# An antibody Fv against a DUF2750 protein

The target was a DUF2750 domain-containing protein from Pseudomonadota, and the sequence used may represent a single domain.

Target sequence: MTSQSALSDNEEQNYELFLQQVQASGQVWGLHGKEGWALCESIEFEDTEVFPFWSQEDFAAAMCTEEWSIYEPKAISLEDFLTEWLPGIHEDDALVGPNWDTELTGLEIEPADLAKALAPDA

The binder was an antibody Fv of 230 residues.

Starting design: VH: QVQLVESGGGLVQPGRSLRLSCAASGFDFEKYVMHWVRQVPGKGLEWVSGINNFILNPVYADFVKGRFTIARDNAKNSLFLQMNSLRAEDTALYYCAKLVSFFFLSRNNDSVWGQGTTVTVSS VL: AIQMTQSPSSLSASVGDRVTITCRTSQTDNFILNWYQQKPGKAPKLLIYDASNLQSGVPSRFSGSGYGTDFTLTISSLQPEDFATYFCQQHRFRIYAFGQGTKVEIK

The two are predicted to dock like this:
């Protein structure tokens, strides 16, 4: 089993790594704390929230600093991610941030597009 | 402005079928999970089924699984419930509903309910 | 299946009273609990979402609390328009359940 030790500075590469690793592991990592799941405002769209997720626990753990030190990595099965999370995020007019780096840099993906990429014939 | 209107209820004998319809207006219907919820007179609410436009549809309560089929037509902003093999315990007021989402992030994350359509199953 | 039990099933109270309604659920993981108000002949109306968040337009005398399997709806000072039936509602993975209801009546 091979895992990548760090995310790159290339948003597209980080997104492709997310797809590859999530499909292989069957897991997605979010950040969870007493006040719920970590999210932030979209930089591209007004009044839009983005839920960040990571393909490895250590990628998610690296984010748990400063204002996000109240969160811990929490695994979500790919089945739950596809059946509950992405549909729920879509219903809330929110986006997904796959494999954002510690500067909170990364792509903002529509839940439907991400679901299609993770399960193309589903 | 936002509205759900149910129709198709009525009196039927046990073992027969009915098809309920719900017309939606005033919101982006295809974005949301749509639900059927029923209420026996003088009793509480029972969730029946839900359907979305995403993947892994639909979902049913255990007590109706195999007998009821939920469907939607997004071009006509319509929701349907095909009820087969009806039983006396299916007698209820049936609501079409948009319920609160999983994350509650929408600015207008209110539930939307119709007035309901009555189904009576009696010999 | 998700099972929910509300207590009490009914209560009588006077205007100005503090009213507390509880809801107990059979399961805990990733459950979101909501509270609805229903008046006779009307559809349910959302009051509280995700245990403690007040829906827009709902008076601040309504509050919710709880975690795990035990949740509470509180009306701090009952008003004439608050006499209704109250339901807790829970969902997980698009599976939904409602409590049996608590009827709040004028004393």
């Amino acid at each position: 089993m091979t895992s990548q030790s760090a995310l790159s500075d290339n948003e597209e590469q980080n997104y492709e790594l997310f797809l590859q690793q999530v499909q292989a592991s069957g897991q997605v990592w979010g950040l969870h704390g007493k006040e719920g799941w970590a999210l932030c405002e979209s930089i591209e769209f007004e009044d839009t929230e983005v839920f960040p997720f990571w393909s490895q626990e250590d990628f998610a753990a690296a984010m748990c600093t400063e204002e996000w030190s109240i969160y811990e990595p929490k695994a979500i099965s790919l089945e739950d991610f596809l059946t509950e999370w992405l549909p729920g995020i879509h219903e809330d007019d929110a986006l997904v941030g796959p494999n954002w780096d510690t500067e909170l840099t990364g792509l903002e993906i529509e839940p439907a597009d991400l679901a299609k990429a993770l399960a193309p014939d589903a | 402005q936002v509205q759900l209107v149910e129709s198709g209820g009525g009196l039927v004998q046990p073992g027969r079928s009915l098809r309920l319809s719900c017309a939606a207006s005033g919101f982006d219907f295809e974005k949301y999970v749509m639900h059927w919820v029923r209420q026996v007179p003088g009793k509480g609410l029972e969730w029946v089924s839900g359907i979305n436009n995403f993947i892994l549809n639909p979902v049913y309560a255990d007590f109706v699984k195999g007998r009821f089929t939920i469907a939607r037509d997004n071009a006509k902003n319509s929701l349907f419930l095909q009820m087969n093999s009806l039983r006396a315990e299916d007698t209820a007021l049936y609501y079409c509903a948009k319920l609160v989402s999983f994350f509650f992030l929408s600015r207008n994350n209110d539930s939307v309910w119709g007035q309901g359509t009555t189904v009576t199953v009696s010999s | 299946a998700i099972q929910m039990t509300q207590s009490p099933s009914s209560l009588s109270a006077s205007v100005g009273d503090r009213v507390t309604i509880t809801c107990r659920t059979s399961q805990t993981d990733n459950f979101i609990l909501n509270w609805y108000q229903q008046k006779p002949g009307k559809a349910p109306k959302l009051l509280i979402y995700d245990a403690s968040n007040l829906q827009s337009g709902v008076p601040s005398r309504f509050s919710g609390s709880g975690y795990g399997t035990d949740f509470t709806l509180t009306i701090s000072s009952l008003q004439p328009e608050d006499f209704a039936t109250y339901f807790c509602q829970q969902h997980r993975f698009r599976i939904y359940a409602f409590g049996q209801g608590t009827k709040v009546e004028i004393k």

The site was largely helical and strongly acidic. It centered on the stretch from E79 to D93, where carboxylates were interspersed with nonpolar residues such as W85, L86 and P87, and was bordered by strand residues E49 and F51 and a helix bearing A112 and A115.

Binder residues carry the prefix H: (heavy chain) or L: (light chain), and target residues have none. Numbering is sequential along each chain and follows no antibody scheme. All structures and binding outcomes described here were predicted by computation, not measured. Each mutant was compared with the parent sequence, meaning the best design up to that point.

## The third loops and the central helix

The mutant H:S101F/H:F103M/H:S106T/L:F93R came out ahead of the starting design in the prediction. In CDR-H3, H:S101 had touched E91 and hydrogen-bonded to D92, whereas the new phenylalanine lay across E84, P87, G88 and E91. H:M103 gave up the old ring's contacts with F51, W85, G88 and I89, though H:F104 now reached F51. H:T106 made no stable contact, where serine had grazed D92.

In CDR-L3, L:F93 had rested against D80 and E84, while arginine formed salt bridges with E79 and D80. A cation suits that acidic patch, but no single replacement could be credited. All four were carried forward.

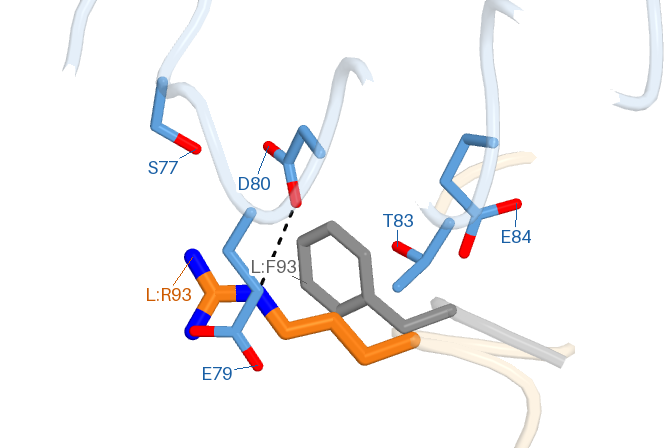
L:F93R near E79, D80 and E84, with the old binder laid onto the new pose; in close-ups the old side chain is gray, the new one orange and target residues blue. Dashes in these pictures mark polar contacts in a single prediction; the discussion ignores those that don't recur across predictions.

## CDR-H2 and CDR-H1 around P87 and E91

H:F54L was predicted to be beneficial and entered the parent sequence. The phenylalanine in CDR-H2 had spanned L86, P87, H90, P111, A112 and A115. Leucine lost P111 and A115 but kept the rest, and neighboring H:N53 gained packing against P87 and a hydrogen bond to its backbone. The smaller hydrophobic side chain may have let the loop settle more closely.

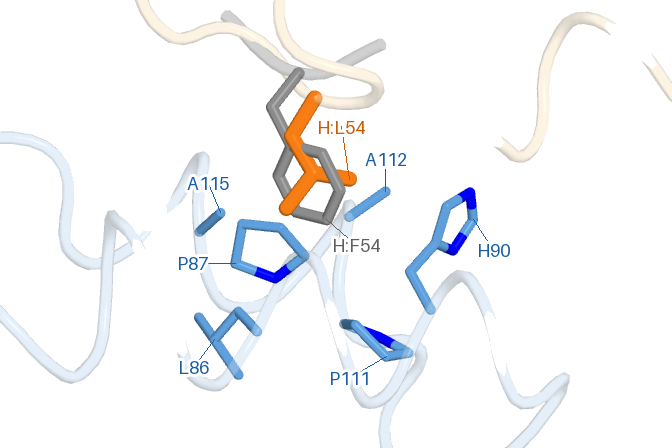
H:F54L among L86, P87, H90, P111, A112 and A115.

The calculation disfavored H:N53S. Asparagine had packed against P87 and H90 besides bonding to the P87 backbone, while serine only brushed these residues. It was probably too short to replace the amide. New contacts by H:L54 and H:I55 evidently did not compensate.

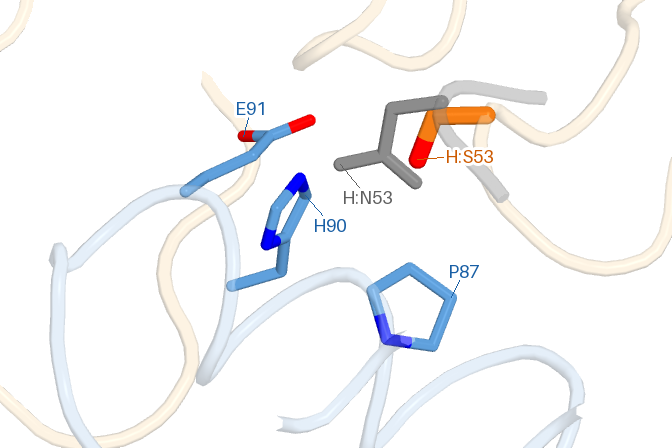
H:N53S beside P87, H90 and E91.

For H:V33N, in CDR-H1, the predicted effect was strongly negative. Valine had hydrogen-bonded to E91 through its backbone, and the mutant could not be placed reliably on the target. Since asparagine offers the same backbone groups, the nonpolar, branched side chain may have been needed to hold the local structure.

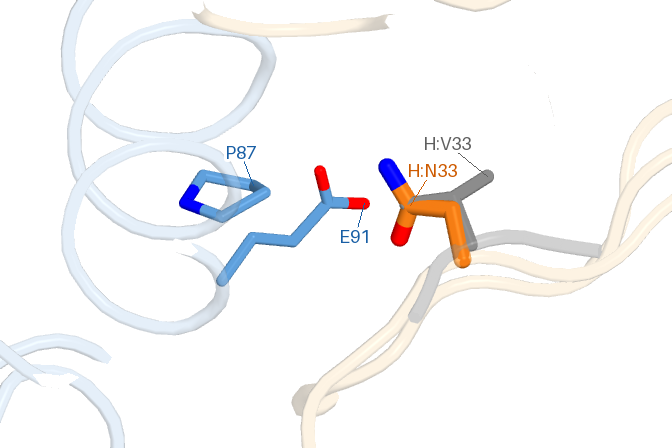
H:V33N near P87 and E91.

## The flanks of the site

L:R93I was computed to be unfavorable. Arginine had hydrogen-bonded to S77 and paired with E79 and D80. Isoleucine packed against D80, E84 and W85 but offered no charge, and the P87 contacts of H:N53 also disappeared. Electrostatic pairing appeared to serve this patch better than nonpolar contact.

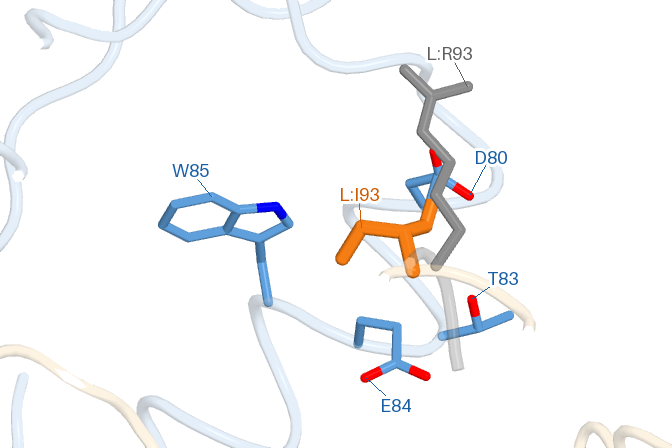
L:R93I near D80, T83, E84 and W85, with the old binder laid onto the new pose.

H:E30G came out behind in the prediction. Neither residue made a stable target contact, so direct interactions did not explain the result. Glycine may have loosened CDR-H1; elsewhere, H:L56 lost T83 and H:F101 lost E91.

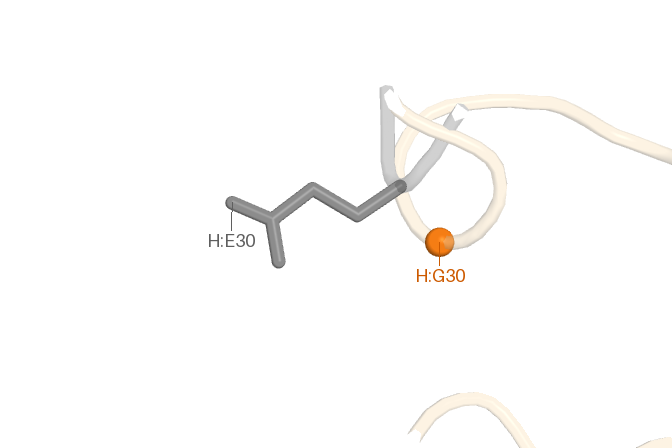
H:E30G, with no target residue close enough to be drawn.

The double replacement H:I55G/H:L56D was predicted to be strongly deleterious. H:I55 had rested on A119 and H:L56 on T83, and the mutant had no dependable binding geometry. Removing these hydrophobic side chains and bringing a carboxylate toward an acidic surface could both have contributed.

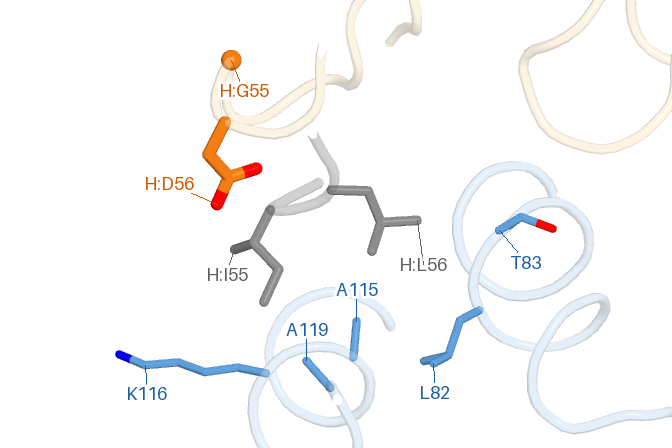
H:I55G/H:L56D near L82, T83, A115, K116 and A119, with the mutant laid onto the parent's pose.

## Contacts across several loops

H:V33D/H:F104I/H:L105K/L:R93K fell far behind in the prediction. H:D33 retained the backbone hydrogen bond to E91 but put a like charge beside it. H:I104 kept F51 and touched D92, yet lost the phenylalanine's contact with W85. H:K105 found no steady partner, where leucine had packed against E49, F51 and D92. L:K93 still paired with E79 but no longer with D80. Repulsion and lost packing were plausible causes, though their shares could not be separated.

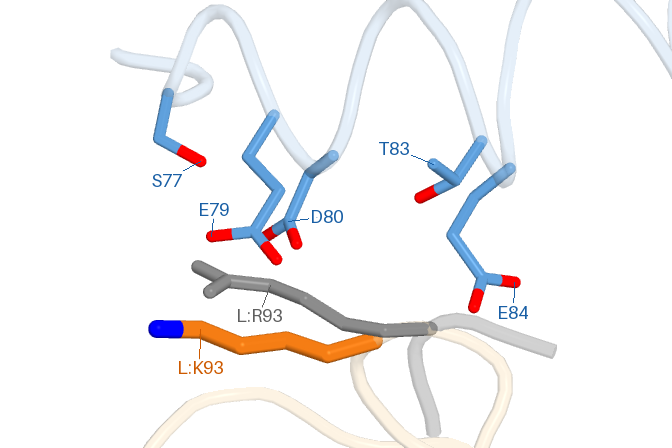
L:R93K beside S77, E79, D80, T83 and E84.

The calculation strongly disfavored H:L54D/H:F102L/H:L105Y/L:R93N. The model yielded no trustworthy complex, so the new contacts were unknown. Aspartate seemed poorly suited to the largely nonpolar surface under H:L54, and asparagine could not reproduce the salt bridges of L:R93. The mutant also removed the H:F102 ring from E84 and W85 and put a bulkier residue where H:L105 had met E49, F51 and D92. Any of these might have been responsible.

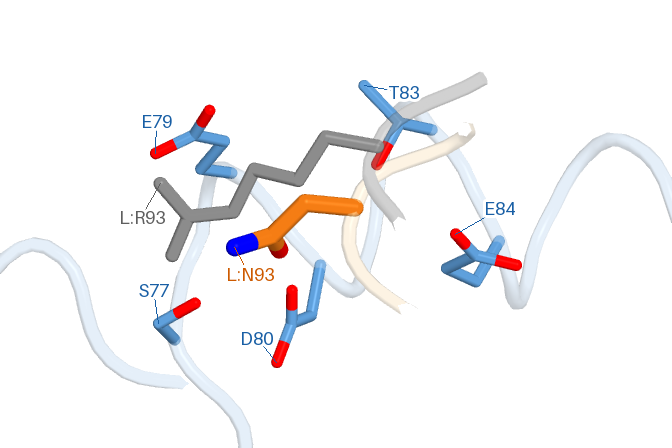
L:R93N near S77, E79, D80, T83 and E84.

## The surface around T83

The predicted effect of H:L56V/H:M103I was negative. Leucine had reached T83, while the shorter valine made no lasting contact. Methionine had only skimmed D92, and isoleucine had no steady partner. Lost reach at H:56 was the more visible explanation, although it was not tested alone.

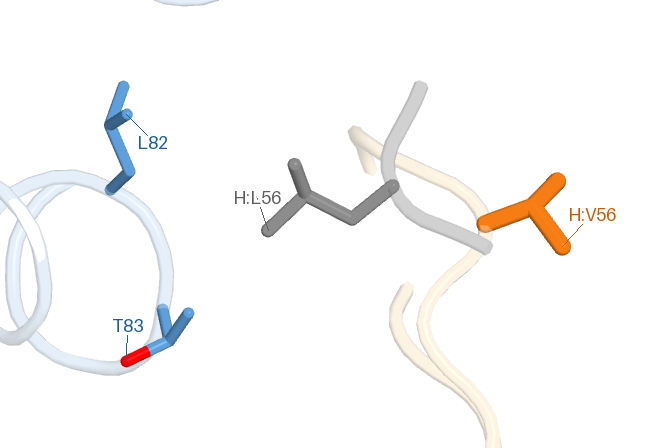
H:L56V near L82 and T83.

L:R94L was computed to be unfavorable. Arginine had packed against T83 and hydrogen-bonded to E84 through its backbone, whereas leucine made only glancing contact with either. The hydrogen bonds from L:H91 to E84 and from H:N53 to P87 were also lost. A long, cationic side chain probably fitted this acidic neighborhood better.

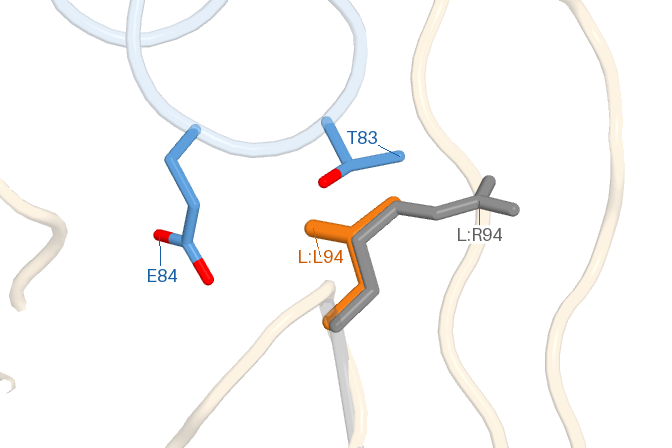
L:R94L beside T83 and E84.

## The heavy-chain loops around E91 to D93

H:N57S/H:N108P came out far ahead in the prediction and became the parent sequence. Neither new residue touched the target steadily; previously, H:N57 had made no stable contact and H:N108 had only grazed D93. Elsewhere, H:I55 gained A115 and H:R107 packed against D92 while losing a salt bridge to E49. L:R93 and L:R94 lost their backbone hydrogen bonds to E84. These exchanges did not clearly explain so large a gain. Proline may have stiffened CDR-H3 in a useful shape, but its effect was not separated from that of serine.

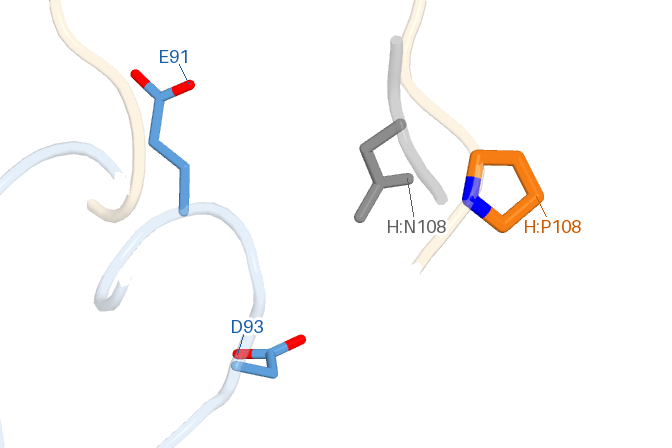
H:N108P near E91 and D93.

Applied to this parent, H:V33N was predicted to be strongly deleterious. This time a complex was modelled, in which asparagine lay only loosely against P87 and E91, without valine's backbone hydrogen bond. H:F102 also lost W85, G88 and I89, suggesting that valine helped to position CDR-H3.

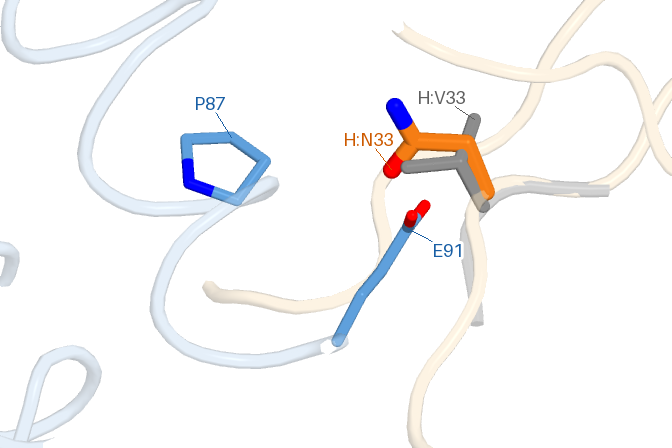
H:V33N in this parent, near P87 and E91.

H:T106A/H:R107A was computed to be highly unfavorable. In the parent, H:T106 packed against E49, F51 and D92 and hydrogen-bonded to D92. H:R107 bonded to the backbones of D47 and D92 and lay against D93. Neither alanine kept a stable contact. Methyl groups cannot supply these side-chain hydrogen bonds, which probably explained much of the loss, though each residue's share remained unknown.

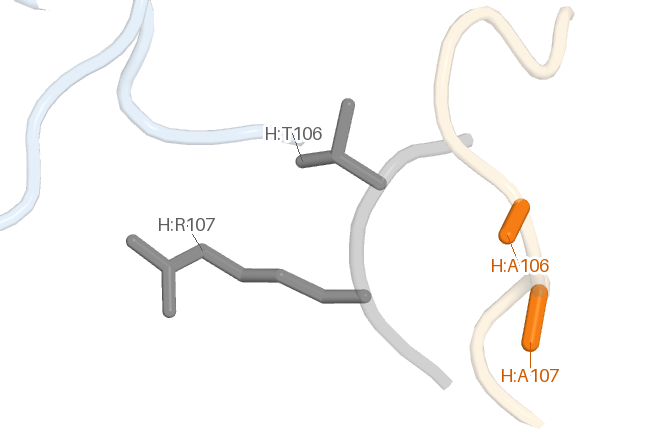
H:T106A/H:R107A, with the old binder laid onto the new pose and no target residue close enough to be drawn.

## The complex as a whole

The best design combined H:F54L/H:N57S/H:S101F/H:F103M/H:S106T/H:N108P/L:F93R. It came out far ahead of the start in the prediction, with a confidently modelled interface.

Final design: VH: QVQLVESGGGLVQPGRSLRLSCAASGFDFEKYVMHWVRQVPGKGLEWVSGINNLILSPVYADFVKGRFTIARDNAKNSLFLQMNSLRAEDTALYYCAKLVFFMFLTRPNDSVWGQGTTVTVSS VL: AIQMTQSPSSLSASVGDRVTITCRTSQTDNFILNWYQQKPGKAPKLLIYDASNLQSGVPSRFSGSGYGTDFTLTISSLQPEDFATYFCQQHRRRIYAFGQGTKVEIK

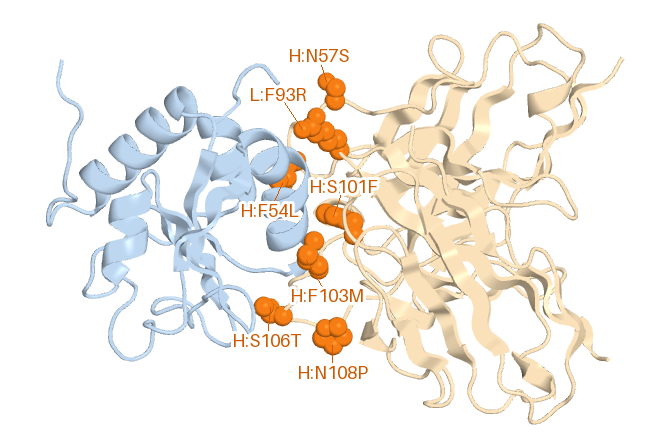
The whole final complex, with the target pale blue, the binder pale orange and side chains that differ from the start as orange spheres.

The predictions favored a hydrophobic center with polar partners around it. Single replacements supported leucine over phenylalanine at H:54 against L86, P87 and H90, asparagine at H:53 for the P87 backbone, valine at H:33 beside E91, and arginines at L:93 near E79 and L:94 near T83 and E84.

Evidence from combined replacements pointed to aromatic rings at H:101, H:102 and H:104 over the surface around W85 and G88, and to sizeable aliphatic residues at H:55, H:56 and H:105. It also supported H:T106 and H:R107 as hydrogen-bonding partners for D92, and the pairing of H:S57 with H:P108 outside direct contact.

The calculations argued against asparagine at H:33, glycine at H:30, aliphatic substitutes for the CDR-L3 arginines, and shortening H:N53 or the H:T106/H:R107 pair. Every mutant that introduced an aspartate facing this acidic target was also strongly disfavored, although always in company with other replacements.